Shaping a minibinder against an aldehyde ferredoxin oxidoreductase domain

A helical tyrosine, surrounded by greasy side chains and edged with charged ones, marks this site on an aldehyde ferredoxin oxidoreductase C-terminal domain-containing protein from the TACK group of archaea. The binder is a 73-residue helical miniprotein. None of these binders has been made or tested, so all structures and binding effects are predictions.

Target sequence: MTGERIFNLERCYNIRDAELTRKDDYLPEREFEEPLTIGPAKGTVLSKEDFEKELDEYYELRGWDKTTGRPTKAKLEELGLADVAETLIKLGLIQ

Starting binder: SPNFESKEEEEYFREFQRKAREILEEHRKNPGKLSKDEANRRLLILMMEYRPYFSKEVRYAQFDVIFGVKAQL

Modelled complex:
Amino acid sequence: MTGERIFNLERCYNIRDAELTRKDDYLPEREFEEPLTIGPAKGTVLSKEDFEKELDEYYELRGWDKTTGRPTKAKLEELGLADVAETLIKLGLIQ
Amino acid sequence: SPNFESKEEEEYFREFQRKAREILEEHRKNPGKLSKDEANRRLLILMMEYRPYFSKEVRYAQFDVIFGVKAQL
Repeated sequence: MTGERIFNLERCYNIRDAELTRKDDYLPEREFEEPLTIGPAKGTVLSKEDFEKELDEYYELRGWDKTTGRPTKAKLEELGLADVAETLIKLGLIQ
Repeated sequence: SPNFESKEEEEYFREFQRKAREILEEHRKNPGKLSKDEANRRLLILMMEYRPYFSKEVRYAQFDVIFGVKAQL
């Protein structure tokens, strides 16, 4: 069993317990459109559009639904987590 | 681990990882002072602070780190 199975299982716990969804994976819009105020990249303006594109690509690579940010049934079954997928489906948290 | 383009990029990524773990430890030490929601917000800010130093592959590895730590809050 790889780290991928554990990583997805931990995400599923967060989904069950807190109904984690896509908007929990990024900051409010105003944080993206203003220059960073702290850290080594101070003064840099981050594009929300670019961040969301990279997040979409990351979800695709992970086998997660881009709308919800939640692992797909297919990914969970691939990882031997079909029982977890069934539980989340019954709870209405994934399809 | 991602493929780093330089030793400097790797050193920044390790610094980022360490700081992400410090946020988790701070939350666990005193959840009344640093709540789960505030810890998550700080993790996302931390990721963005380091993002300009990283190649695209390393920026994806940042998502792995942040979402992994977030699941442990």

That tyrosine is target Y58, which the binder's third helix meets along with F51 and L55. The binder's second helix reaches across the target loops around L27 and P40. Mutations always refer to the binder, and each design is compared with the baseline, the best design so far.

We begin with L44->F and D64->S. Binder L44 rests against target D25, Y26 and L27, while D64 hydrogen-bonds to Y58 and forms a salt bridge with R62. The pair is predicted to destabilize the complex. The phenylalanine also reaches target F51, and serine hydrogen-bonds to Y58 and R62 but has no charge. Either the added bulk or the lost salt bridge could be responsible.

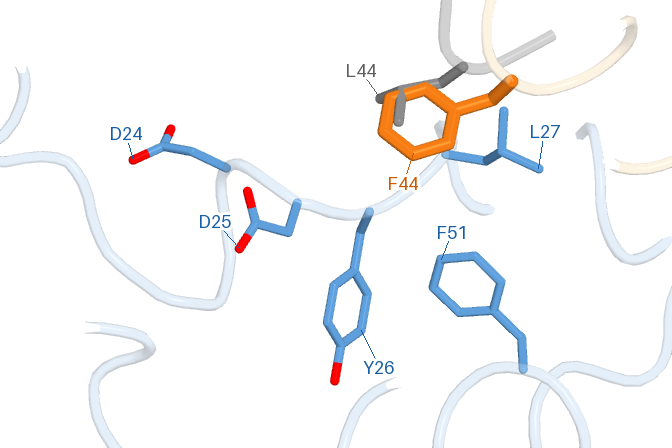
L44->F near target D25, Y26, L27 and F51, with the old side chain gray, the new one orange and target residues blue. Each close-up shows one of several predicted models, with close polar atoms joined by dashes; the text follows the consensus of the predictions, so the two can differ.

E49->Q neutralizes a glutamate in the second helix that lies against target I38. This is predicted to be beneficial, and it becomes the baseline. Glutamine only grazes the target loop from L36 to A41, while binder K36 and N40 gain hydrogen bonds elsewhere. A neutral amide may sit more comfortably than a charge beside this largely nonpolar loop.

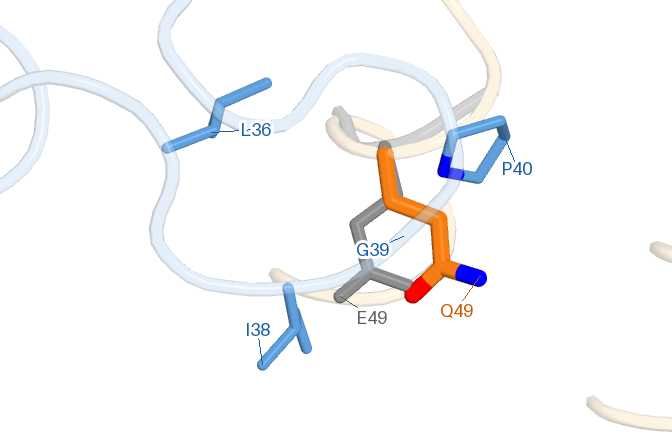
E49->Q beside target L36, I38, G39 and P40.

L44->M puts a flexible chain in place of the branched leucine touching target D25, Y26 and L27. The result is a predicted loss. Methionine keeps the same neighbors, but binder I45 slips off target L27, so leucine's shape may help organize the surrounding packing.

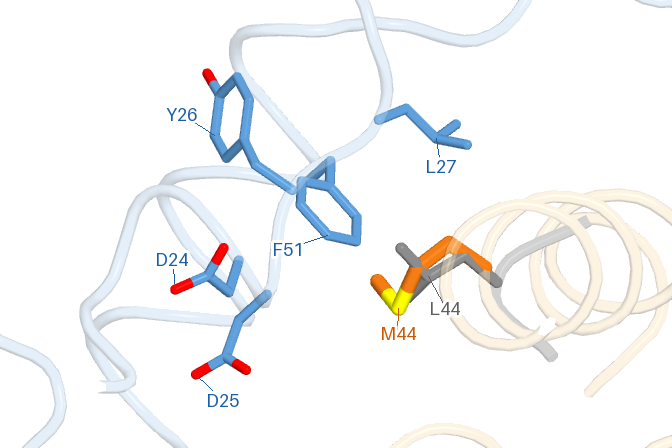
L44->M with target D25, Y26 and L27.

The next design couples L44->M with I45->V, changing two residues that both touch target L27. It is expected to be a weaker binder. Methionine loses Y26, and valine only brushes L27 and E31. The methionine could account for the outcome by itself.

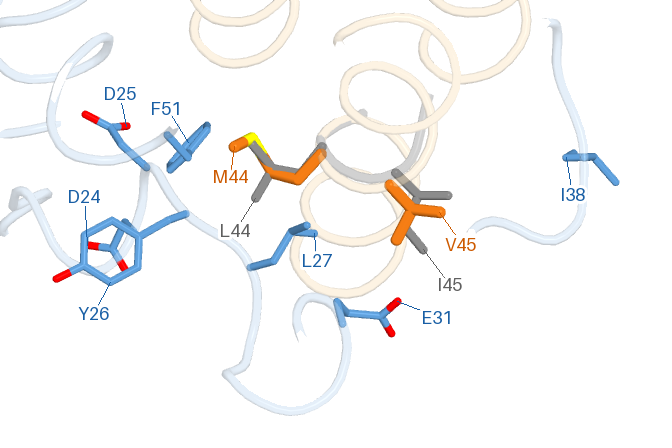
L44->M and I45->V around target Y26, L27 and E31.

F67->L removes a ring in the third helix that nestles among target D25, L55, Y58 and W64. The predicted loss is large. Leucine keeps Y58 and W64 and finds F7, but gives up D25 and L55. A broad aromatic face is probably needed to span this patch.

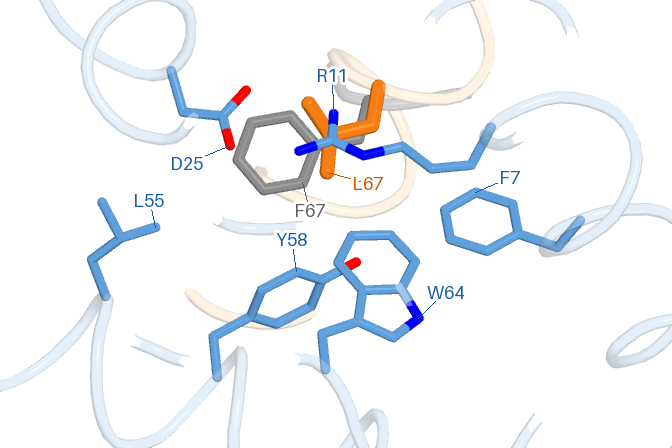
F67->L among target F7, D25, L55, Y58 and W64.

Y60->L replaces a tyrosine that touches target E54 and L61 and hydrogen-bonds to E57. It is predicted to be neutral, and the baseline stays. Leucine settles against E54 and Y58, perhaps making up for the hydrogen bond with nonpolar contact.

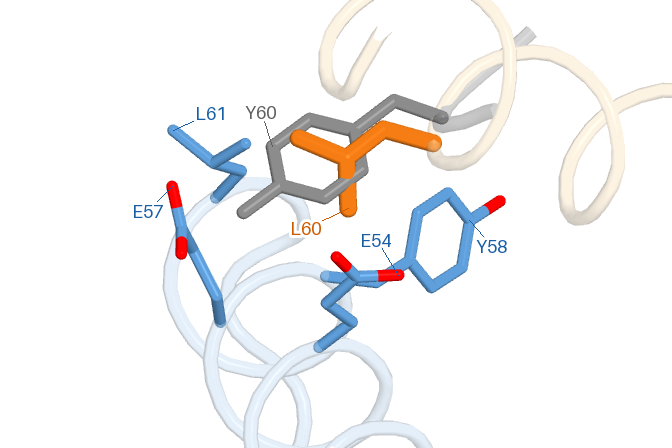
Y60->L near target E54, E57, Y58 and L61.

Q49->Y and A71->K enlarge two residues, one skimming the target's I38 loop and the other touching E10. Together they are predicted to diminish binding sharply. Tyrosine lies against L36 and I38, and lysine forms a salt bridge with E10, yet binder L44 and M48 each lose a partner. The larger side chains may unsettle the fit elsewhere.

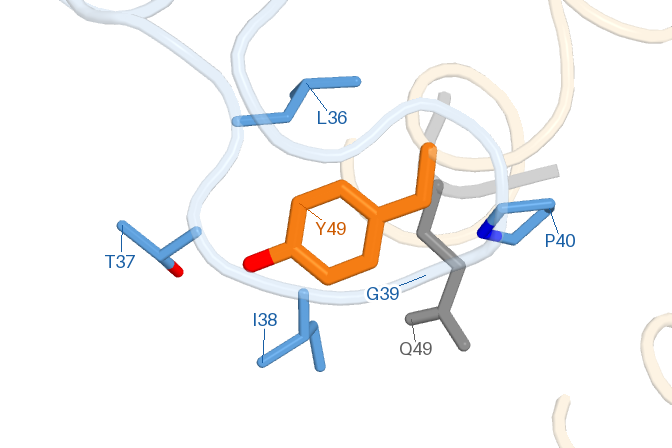
Q49->Y beside target L36, I38 and P40.

N40->D puts a charge on a residue that hydrogen-bonds to the backbone of target D24. Predicted binding is essentially unchanged, and the mutation is not kept. Aspartate makes no lasting contact, which suggests that this hydrogen bond is dispensable.

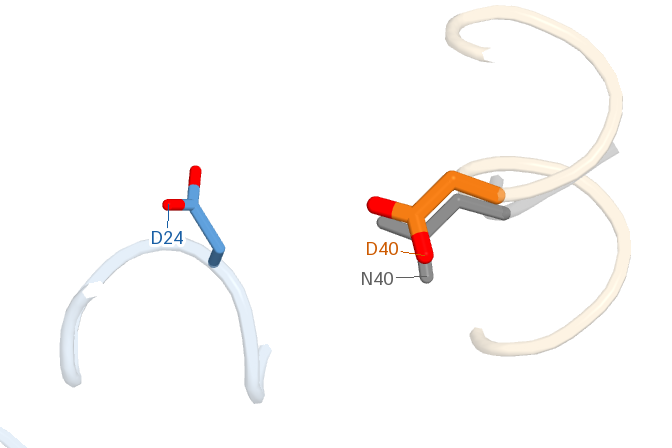
N40->D next to target D24.

N40->I comes paired with P52->A, changing both that hydrogen-bonding residue and a proline seated against target A41 and L46. This design is expected to be a much weaker binder. Isoleucine hardly reaches D24, and alanine loses L46 and only skims A41. Since the hydrogen bond seems dispensable, the proline is a plausible suspect, though neither mutation is tried alone.

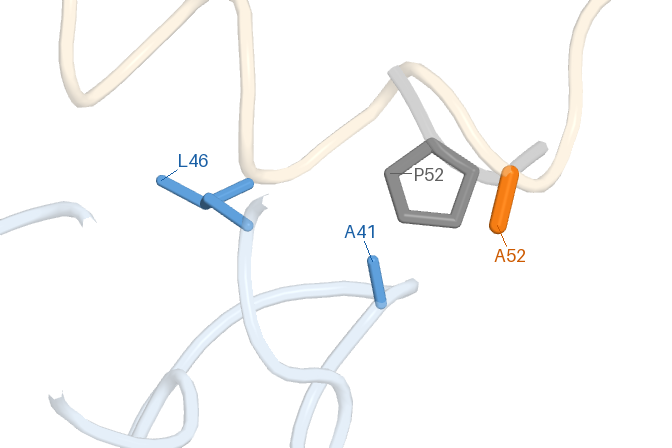
P52->A with target A41 and L46.

P52->V alters the same proline, while K56->Y replaces a lysine paired with target E57. The combination is predicted to be deleterious. Valine touches P40 and A41 but misses L46, and tyrosine turns the salt bridge into a hydrogen bond. Either change could matter.

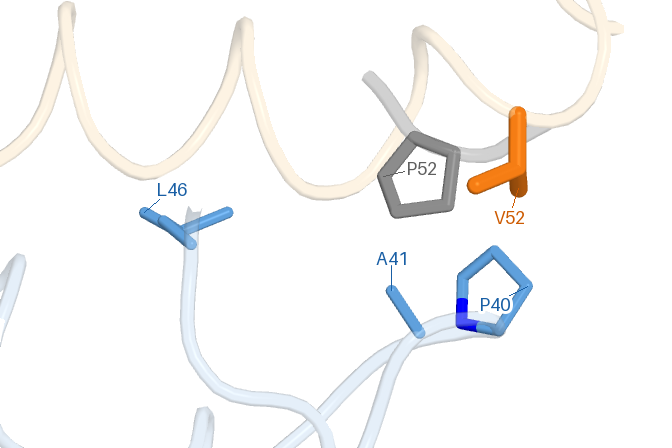
P52->V near target P40, A41 and L46.

R41->P and A71->I change an arginine that forms a salt bridge with target E31 and the alanine beside E10. They are predicted to destabilize the complex. Proline touches P28 instead, and isoleucine stays against E10. Proline may strain the second helix, but the lost charge and extra bulk are candidates too.

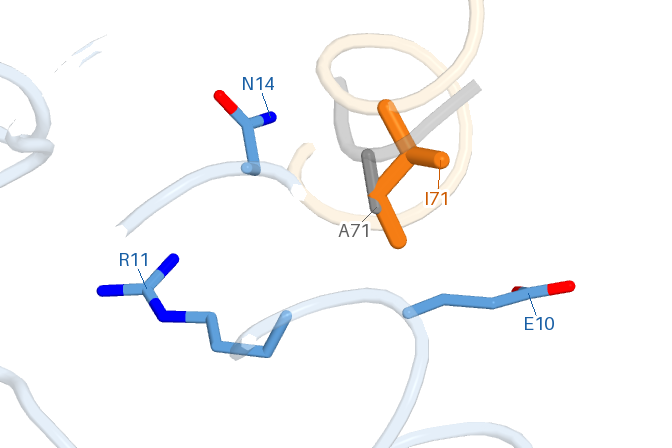
A71->I with target E10, R11 and N14.

F63->R swaps a ring lying across target F51, E54, L55 and Y58, and Q72->N shortens a residue that just reaches E10. A large predicted loss follows. Asparagine remains peripheral, while arginine keeps only L55 and Y58. Placing a charge on this greasy surface is the likelier cause.

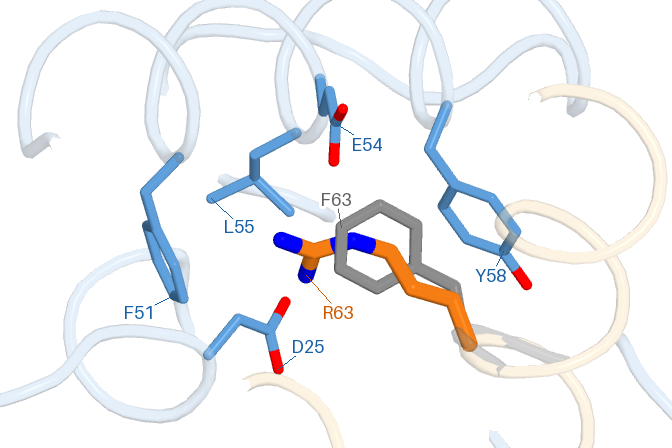
F63->R against target F51, E54, L55 and Y58.

N40->E offers a longer acid in place of the asparagine bonded to target D24. It is predicted to diminish binding. Glutamate finds no stable partner, and binder K36 and K70 lose hydrogen bonds to target N14. Aspartate also lacked a partner yet was tolerated, so the local contacts do not explain the difference.

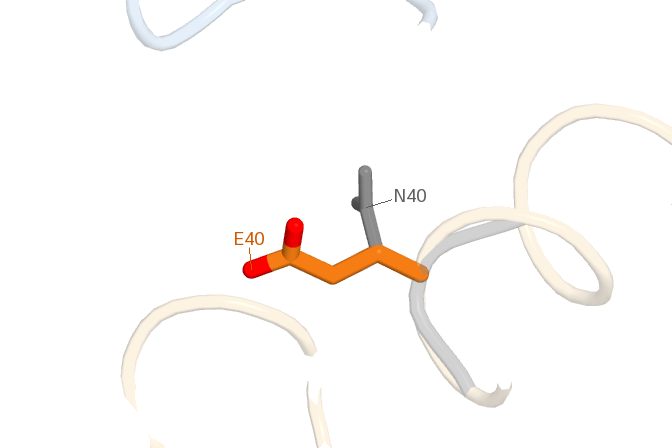
N40->E, with the old binder overlaid on the new pose and no target residue near enough to draw.

F63->Y adds a hydroxyl to the ring covering target F51, E54, L55 and Y58. The design is expected to be a weaker binder. Tyrosine keeps those contacts and hydrogen-bonds to E54, but binder M48 and R51 lose contact with target F32 and F51, respectively. Accommodating the polar group may cost more than its bond repays.

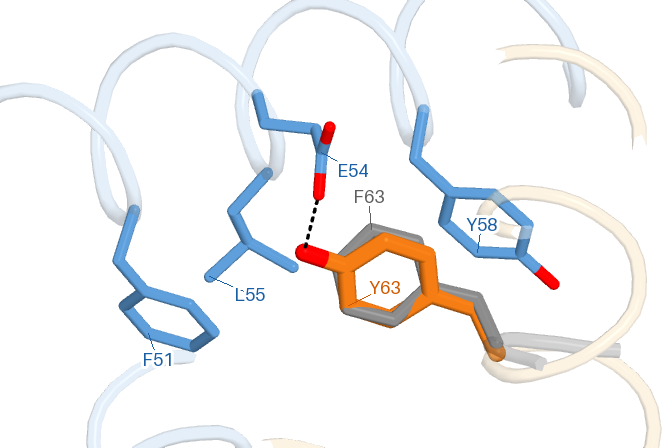
F63->Y with target F51, E54, L55 and Y58.

N40->H and K70->T change two residues bonded to the backbone of target D24. The lysine also touches L20, pairs with D25 and hydrogen-bonds to N14 through its own backbone. The pair is predicted to boost binding, and both mutations join Q49 in the new baseline. Histidine keeps the hydrogen bond and lays its ring against D24, while threonine only brushes N14. The ring may help, as may removing a positive charge that started near target R11, but their contributions cannot be separated.

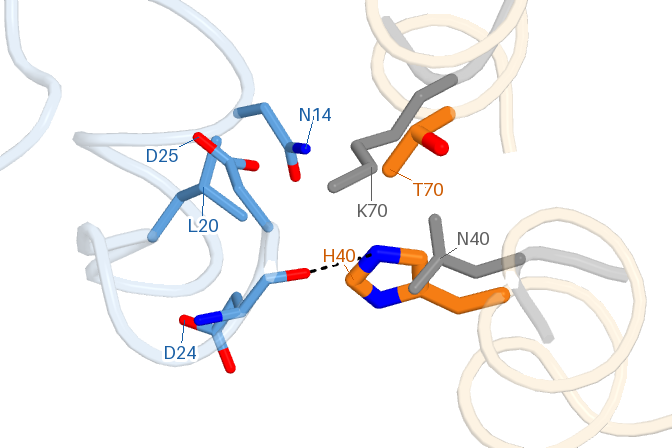
K70->T and N40->H around target N14, L20, D24 and D25.

On this baseline, L44->M is combined with Y60->L. The leucine now touches target Y26 and L27, and the tyrosine meets E57 and L61. This is predicted to be strongly deleterious. Methionine adds D25, while the new leucine shifts to E54 and Y58. These contacts do not account for the size of the drop.

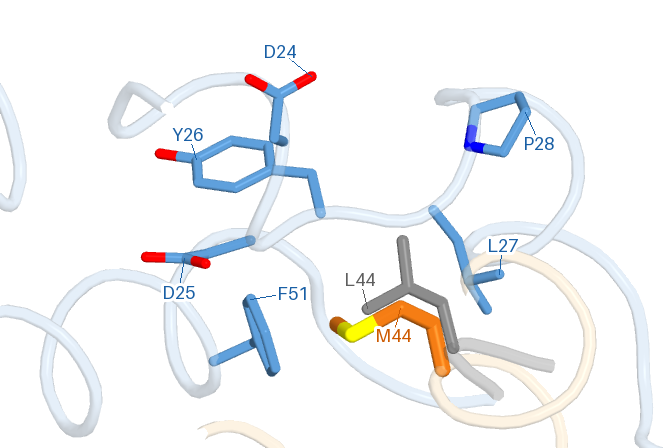
L44->M near target D25, Y26, L27 and F51.

L44->M alone revisits the leucine against target Y26 and L27. Again there is a predicted loss, though smaller than for the pair, hinting that Y60 matters in that combination. Methionine adds D25, but binder R51 leaves target F51. Leucine's shape still appears to fit better.

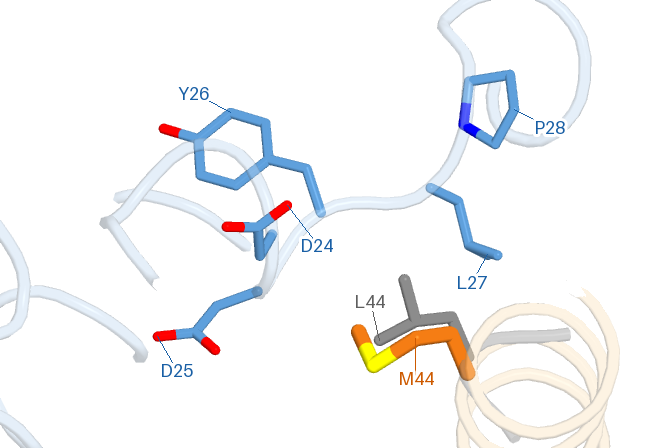
L44->M with target D25, Y26, L27 and P28.

I45->V trims an isoleucine now resting against target P28 and E31. The effect is predicted to be neutral, so the baseline holds. Valine touches L27, and binder R41 regains its salt bridge with target E31, possibly offsetting the smaller side chain.

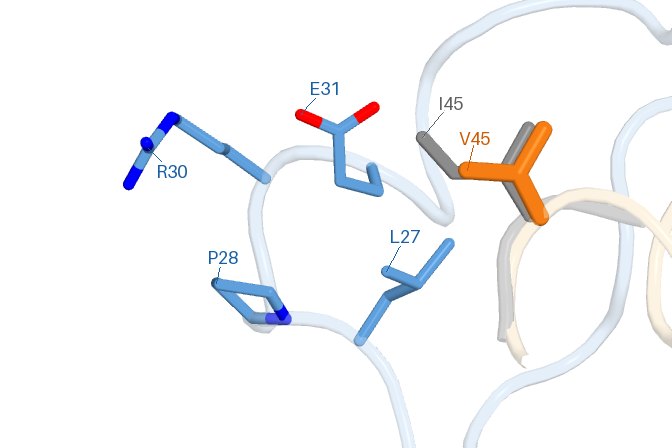
I45->V among target L27, P28, R30 and E31.

R41->P and Y50->L replace an arginine close to the like-charged target R30 and a tyrosine lying against P40. They are predicted to destabilize the complex severely. Proline touches P28, leucine scarcely reaches P40, and binder M47, M48 and R51 lose contacts with the target's F32 and F51. A distorted helix or poorer coverage of P40 could be responsible.

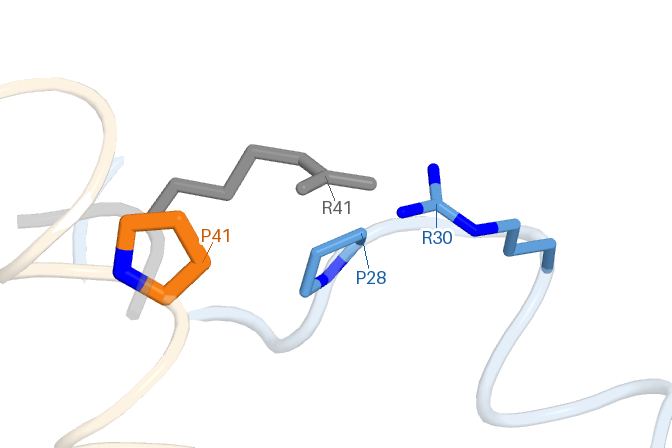
R41->P beside target P28 and R30.

The best design overall carries N40->H, E49->Q and K70->T. It is expected to be a much stronger binder than the start, and its modelled interface is confident.

Final binder: SPNFESKEEEEYFREFQRKAREILEEHRKNPGKLSKDEAHRRLLILMMQYRPYFSKEVRYAQFDVIFGVTAQL

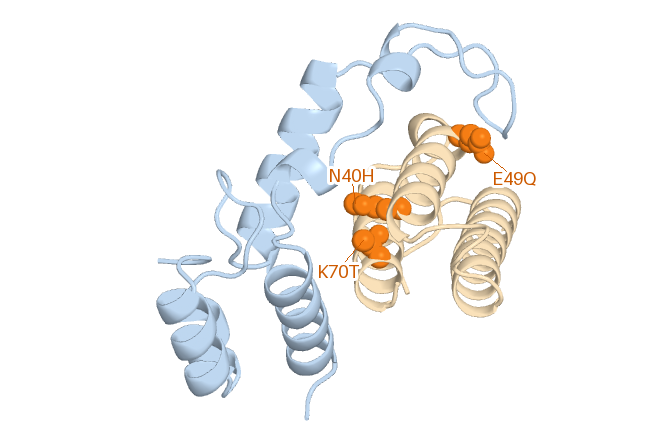
The final complex, with the target pale blue, the binder pale orange and the changed side chains as orange spheres.

The predictions favor a nonpolar core, with phenylalanines at binder positions 63 and 67 covering target L55 and Y58, and leucine at 44 against Y26 and L27. Binder M47, M48 and P52 extend that surface toward target F51 and L46, and Y50 and Y53 cover P40. Around it, binder R51, K56, R59 and D64 pair with target E54, E57 and R62, though their individual worth is untested. At the edges, the predictions favor neutral glutamine at 49 and histidine at 40 together with threonine at 70. Positions 45 and 60 each tolerate a smaller nonpolar residue as a single change.

They argue against methionine at 44, glutamate at 40, a polar group at 63 and losing the ring at 67. With less certainty, because these come only in pairs, they also disfavor proline at 41, bulk at 71 and replacing P52. On this target, an extra hydrogen bond or salt bridge does not reliably bring a predicted gain when the surrounding packing suffers.